A minibinder against the BAG domain of mouse BAG4

The target was the BAG domain of mouse BAG family molecular chaperone regulator 4. Its binding site lay on helices, where acidic side chains and several lysines were interspersed with leucines, a valine and a tryptophan. All structures and binding effects described here came from computation rather than experiment.

Target sequence: SIKKIIHVLEKVQFLEQEVEEFVGKKTDKAYWLLEEMLTKELLELDSVETGGQDSVRQARKEAVCKIQAILEKLEKKG

Starting minibinder, 76 residues: SNAFAVAEMIEFLTARREFEGNPAVRERLSAAIKALRQFLKDRSTGALSEEALREKAESLRREFGELAREIERLRQ

Computed backbone of the complex, before any changes:
């Protein structure tokens, strides 16, 4: 539901800050931890049932795109 | 339908941690995880038709079946 998507986005907001502050290389454990935590949030969004509601589908799509953009930023920094 | 990619992602994230000290396996797993994330993006954003998603899923399933078998062998 929408509540689950909102909770995911709250966790993602924290993770986005961690990515902004990240300094290091792709071989660092901190890099992999951030990647794994963001990837697990994508999996959480994949489990959301939309019930045929376009508003839920659109919110999930936007959340997925946001997380993917954060992952791209992380990859460029490492 | 929605189950594809989820199980593989979980398996490969786990294996990457488990085999962190094996660079060749680590790199293969990282590439697989990235490909699966792209598949999830294509599915959720409507970037690909249903037929294209099915074909890509079949291709990824075959490619990563070999990787999954190698991971199981290393565990033994």
């Amino acid at each position: 539901s929408i509540k689950k998507i909102i909770h995911v986005l709250e966790k993602v907001q924290f993770l986005e800050q961690e990515v902004e502050e990240f300094v290091g290389k792709k071989t660092d454990k901190a890099y992999w931890l951030l990647e794994e935590m963001l990837t697990k949030e994508l999996l959480e969004l994949d489990s959301v049932e939309t019930g045929g509601q376009d508003s839920v589908r659109q919110a999930r799509k936007e959340a997925v795109c946001k997380i993917q953009a954060i992952l791209e930023k992380l990859e460029k920094k490492g | 339908s929605n189950a594809f990619a989820v199980a593989e992602m979980i398996e490969f994230l786990t294996a990457r941690r488990e085999f962190e000290g094996n660079p060749a396996v680590r790199e293969r797993l990282s590439a697989a995880i990235k490909a699966l994330r792209q598949f999830l993006k294509d599915r959720s954003t409507g970037a690909l038709s249903e037929e294209a998603l099915r074909e890509k899923a079949e291709s990824l399933r075959r490619e990563f079946g070999e990787l999954a078998r190698e991971i199981e062998r290393l565990r033994q």

The binder initially met the target with its first two helices. Helix 1 lay against target Trp32, Glu35, Glu36, Thr39 and Leu43, while helix 2 extended the interface to Leu42, Asp46 and the stretch from Lys61 to Glu75. Each trial altered the best design so far, called the template.

The first trial made the change R37N in helix 2. Binder Arg37 had formed a salt bridge with target Glu35, a hydrogen bond to Thr39 and a backbone hydrogen bond with Gln68, while resting against Thr39, Leu42 and Leu71. Computed binding went down sharply. Asn37 only grazed these residues, and the binder shifted, losing the salt bridge from its Lys34 to target Glu75. Asparagine probably lacked both the length to cover the leucines and the charge to pair with the glutamate.

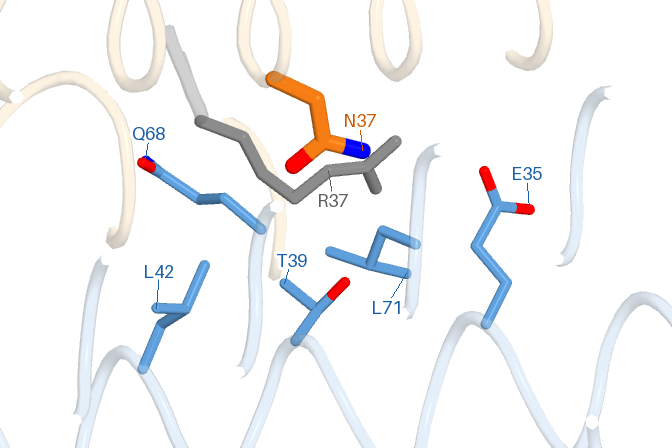
R37N, with the old side chain gray, the new one orange, and target Glu35, Thr39, Leu42, Gln68 and Leu71 blue. Only one of the repeated predictions is pictured each time, with dashes for its possible hydrogen bonds; only those that persist from model to model count as bonds in the text.

The second trial combined R26S/R37N/K41E in helix 2. Besides the Arg37 contacts, this involved binder Arg26, which touched target Trp32, and binder Lys41, which touched target Gln68. The variant ranked far lower and could not be placed reliably on the target. R37N had been very costly alone, so the effects of the other changes remained unknown.

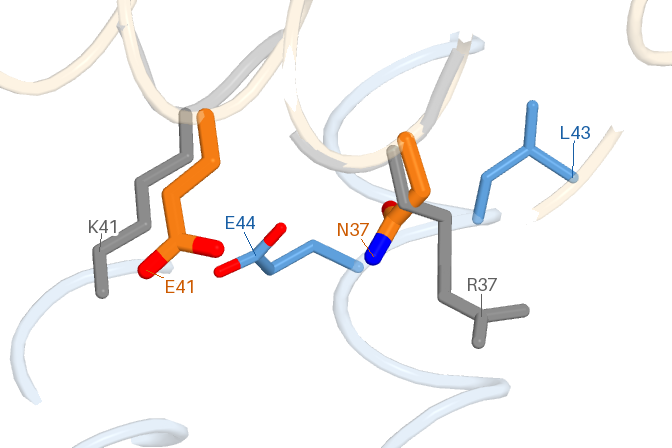
R37N and K41E near target Leu43 and Glu44, with the template superposed on the variant.

In the third trial, Q38N/S44A/A68L, binder Ser44 had lain against target Val64, whereas binder Gln38 and Ala68 had no lasting target contact. The combination was predicted to be beneficial and became the template. Ala44 still met Val64, and the other two positions remained without steady partners. A methyl group may have suited the nonpolar valine better than a hydroxyl, and alanine favors helices, but no change was tested separately.

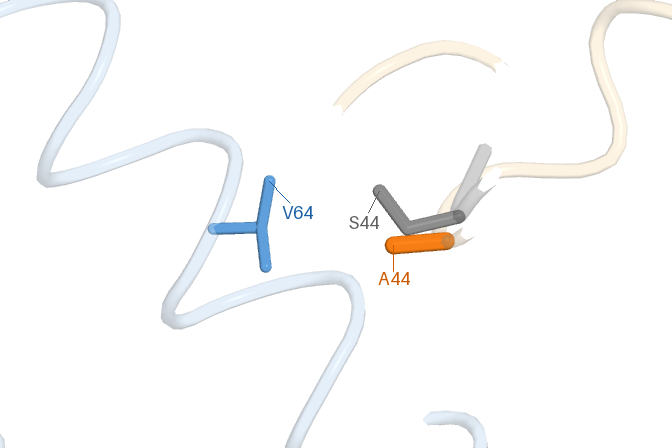
S44A beside target Val64.

Next came N2K/R37M/A44L. Binder Asn2 had brushed target Asp46, Arg37 held its contacts around target Glu35, and Ala44 sat against target Val64. This variant ranked lower. Met37 touched target Thr39 and Leu42 but made none of arginine's polar bonds, Leu44 reached target Asp46, Arg60 and Val64, and Lys2 found no partner. The binder also shifted. The lost bonds were a plausible cause, although added bulk at position 44 could have contributed.

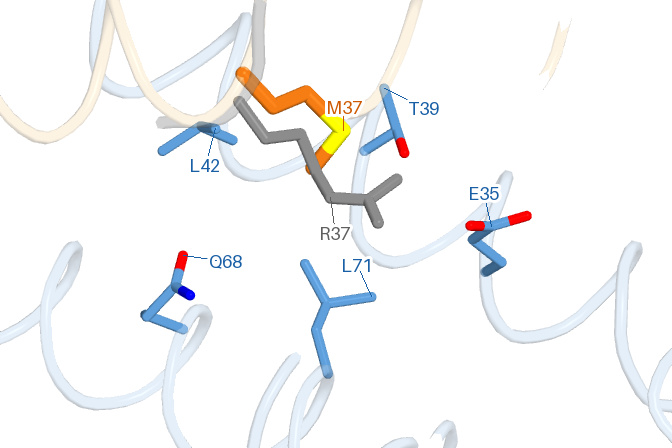
R37M among target Glu35, Thr39, Leu42, Gln68 and Leu71.

The fifth trial, T14L, replaced a helix 1 threonine that made no persistent contact with the target. The change was predicted to be neutral and was not kept. Leu14 did not engage the target either, and binder Arg16 lost touch with target Trp32 at no apparent cost.

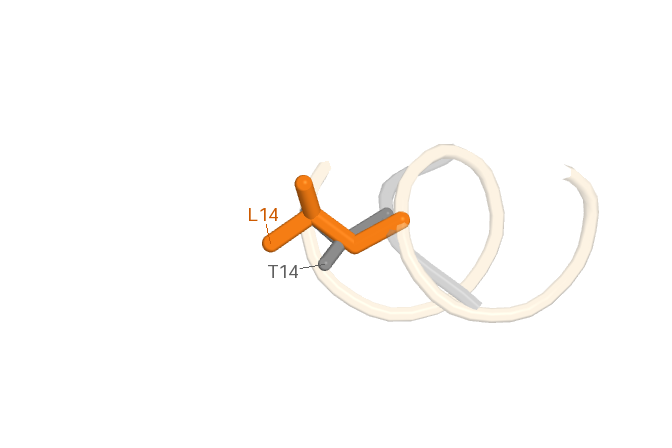
T14L, with no target residue near enough to draw.

The sixth trial applied T14L/F19E/K56R/I71V to helices 1 and 3, where none of the replaced residues had steadily touched the target. Computed binding went up, and all four changes entered the template. The binder shifted, with Leu14 now lying against target Glu36 and Lys40. Binder Ile10 and Glu11 met target Leu43, and binder Arg17 paired with target Glu35, while binder Met9 left target Thr39 and Leu43 and binder Arg16 left target Trp32. Helix 1 may have found a better seat, with leucine covering the nonpolar stems of charged side chains. However, T14L alone had been neutral and the other new residues stayed off the target, so the gain could be assigned only to the combination.

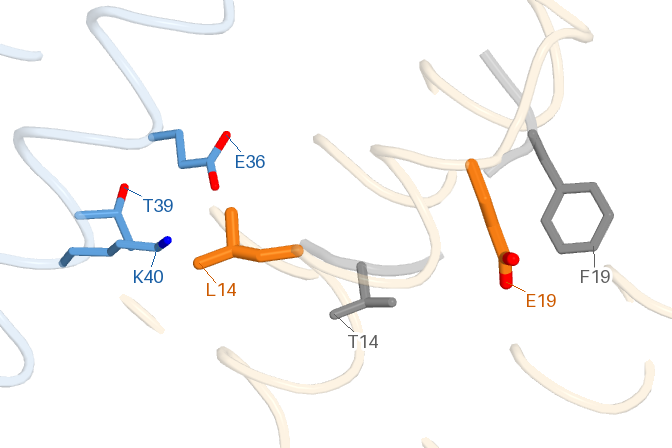
T14L and F19E with target Glu36, Thr39 and Lys40.

The seventh trial was R17E/K34N/R43V. Binder Arg17, Lys34 and Arg43 had formed salt bridges with target Glu35, Glu75 and Asp46, respectively. The set was predicted to be strongly deleterious, and no dependable bound arrangement emerged. Removing these positive charges and adding a negative one probably spoiled the match to the acidic surface, though the share of each change was unresolved.

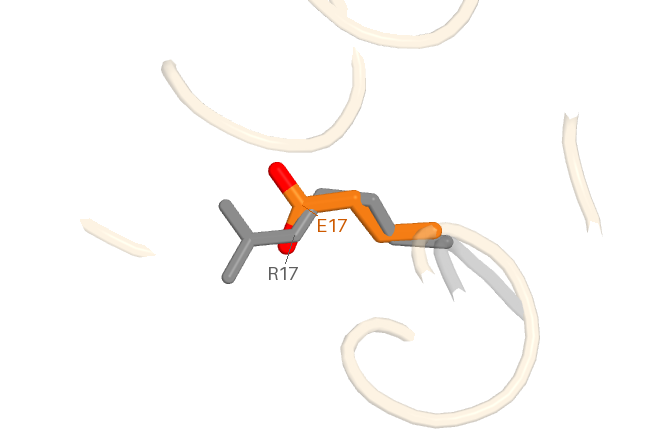
R17E, with the template superposed on the variant and no target residue in range.

The eighth trial, E66A, altered a helix 3 glutamate with no regular target partner. It ranked lower than the template. Ala66 also stayed off the target. Elsewhere, binder Glu18 paired with target Lys29, and target Gln68 exchanged a hydrogen bond with binder Asn38 for a backbone one with Arg37. These contacts did not explain the decline.

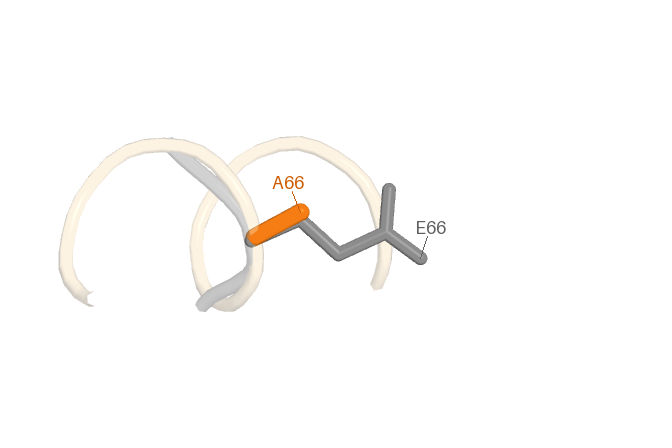
E66A, with no target residue close enough to show.

E20R, the ninth trial, reversed the charge of a binder loop residue outside the interface. Computed binding probably went down, and the template was retained. Arg20 gained no partner. The rearrangements of the preceding trial recurred, and binder Leu14 and Lys41 parted from target Lys40 and Val64, respectively, but no clear cause emerged.

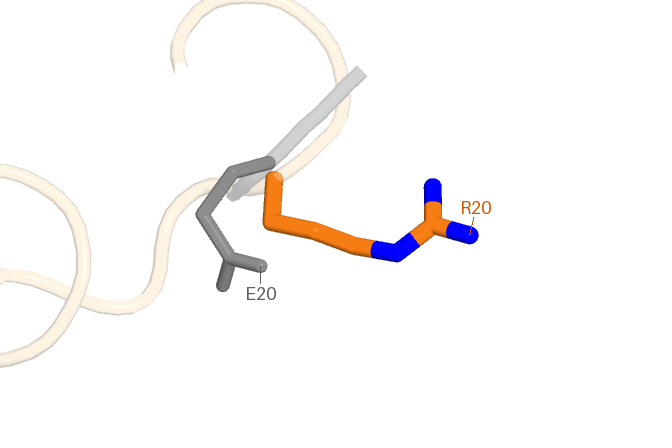
E20R, with no target residue in range.

In the tenth trial, R54E replaced a helix 3 arginine that had no sustained target contact. The ranking hardly moved, and the change was dropped. Glu54 was likewise unengaged, and small contact gains and losses elsewhere seemed to balance. Charge apparently mattered little at this position.

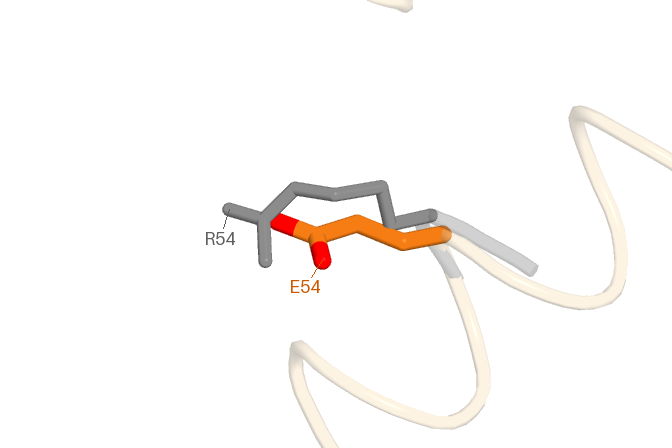
R54E, with no target residue nearby.

The eleventh trial introduced I33K in helix 2, where the isoleucine had only skimmed target Thr39. The change was predicted to be deleterious. Lys33 formed a salt bridge with target Glu35, but binder Arg17 lost its own bridge to that residue and turned to target Glu36. The lysine may have competed for an acid that was already well paired, while also costing the binder a nonpolar side chain.

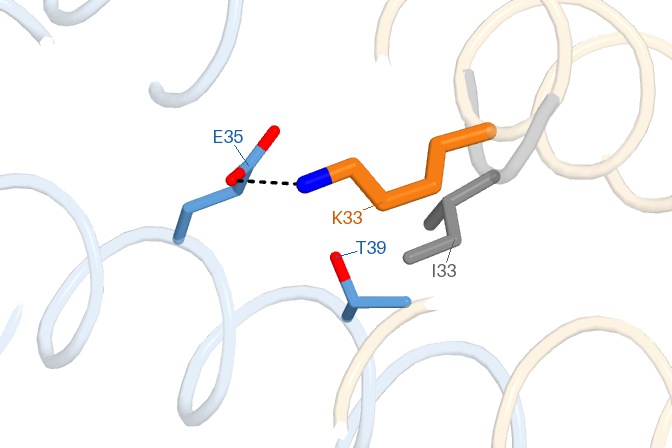
I33K beside target Glu35 and Thr39.

L40W followed, at a helix 2 leucine that rested against target Asp46. Computed binding fell steeply, and the binder had no reliable placement. The indole ring was probably too large for the space between the helices of the two proteins.

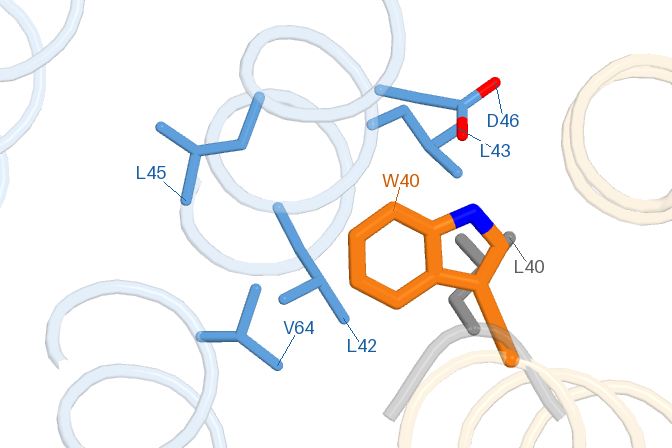
L40W among target Leu42, Leu43, Leu45, Asp46 and Val64.

The thirteenth trial combined E11L/S30Y/R37Q/A44D. On the binder, Glu11 had touched target Leu43, Ser30 had no steady partner, Arg37 engaged target Glu35, Thr39, Leu42 and Leu71, and Ala44 met target Val64. The variant ranked far lower, with its position on the target uncertain. Loss of Arg37 fitted the earlier results, and aspartate would be a poor neighbor for valine, but neither effect was isolated.

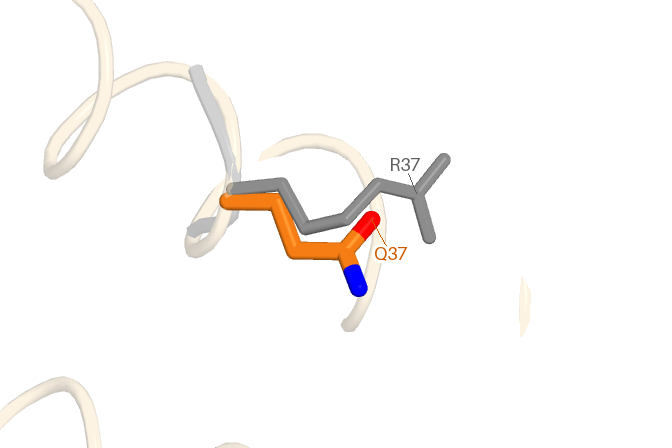
R37Q, with the template superposed on the variant and no target residue nearby.

The fourteenth trial, A15F, enlarged a helix 1 residue that did not consistently reach the target. It was predicted to be neutral, leaving the template unchanged. Phe15 made no lasting contact either, so its ring presumably added nothing to the interface.

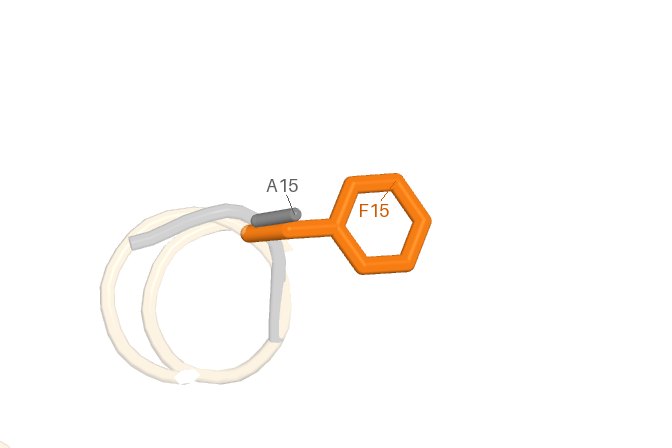
A15F, with no target residue near enough to draw.

In the fifteenth trial, A47D replaced a binder loop alanine that lacked a stable target contact. Computed binding went up slightly, and the change was kept. Asp47 had no steady partner either, so the contacts left this small gain unexplained.

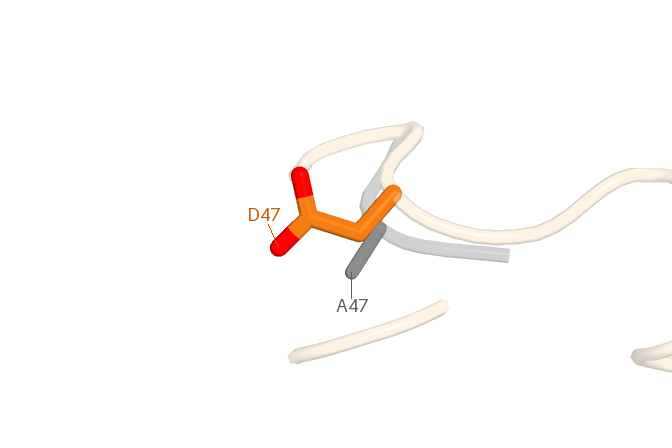
A47D, with no target residue in range.

The best design thus carried T14L/F19E/Q38N/S44A/A47D/K56R/A68L/I71V. It ranked far higher than the starting binder, and its interface was predicted with confidence.

Final sequence: SNAFAVAEMIEFLLARREEEGNPAVRERLSAAIKALRNFLKDRATGDLSEEALRERAESLRREFGELLREVERLRQ

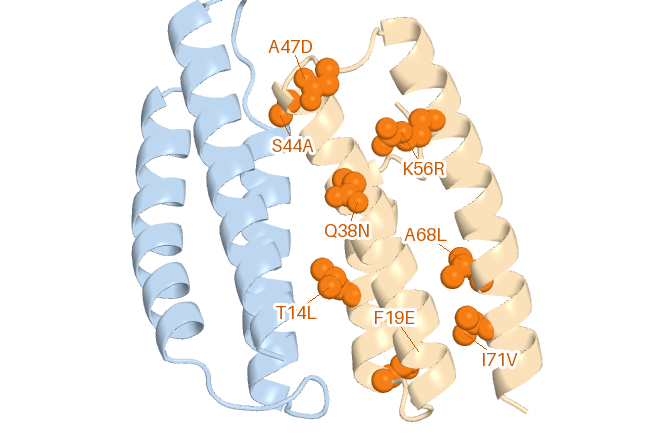
The final complex, with the target pale blue, the binder pale orange and side chains that differ from the start as orange spheres.

The predictions favored a binder that met the target's acids with long, positively charged side chains. The clearest case was Arg37, which paired with target Glu35, hydrogen-bonded with Thr39 and Gln68, and covered Leu42 and Leu71. Binder Arg17, Lys34 and Arg43, tested only as a group, bridged to target Glu35, Glu75 and Asp46. Among these charges, the favored designs placed small or medium nonpolar residues: Leu40 against target Asp46, Ala44 against target Val64, Ile10 against target Leu43 and, with its accompanying changes, Leu14 against target Glu36 and Lys40. The predictions disfavored replacing Arg37, stripping away the surrounding salt bridges, putting tryptophan at binder position 40, or adding a lysine at position 33, where target Glu35 already had partners.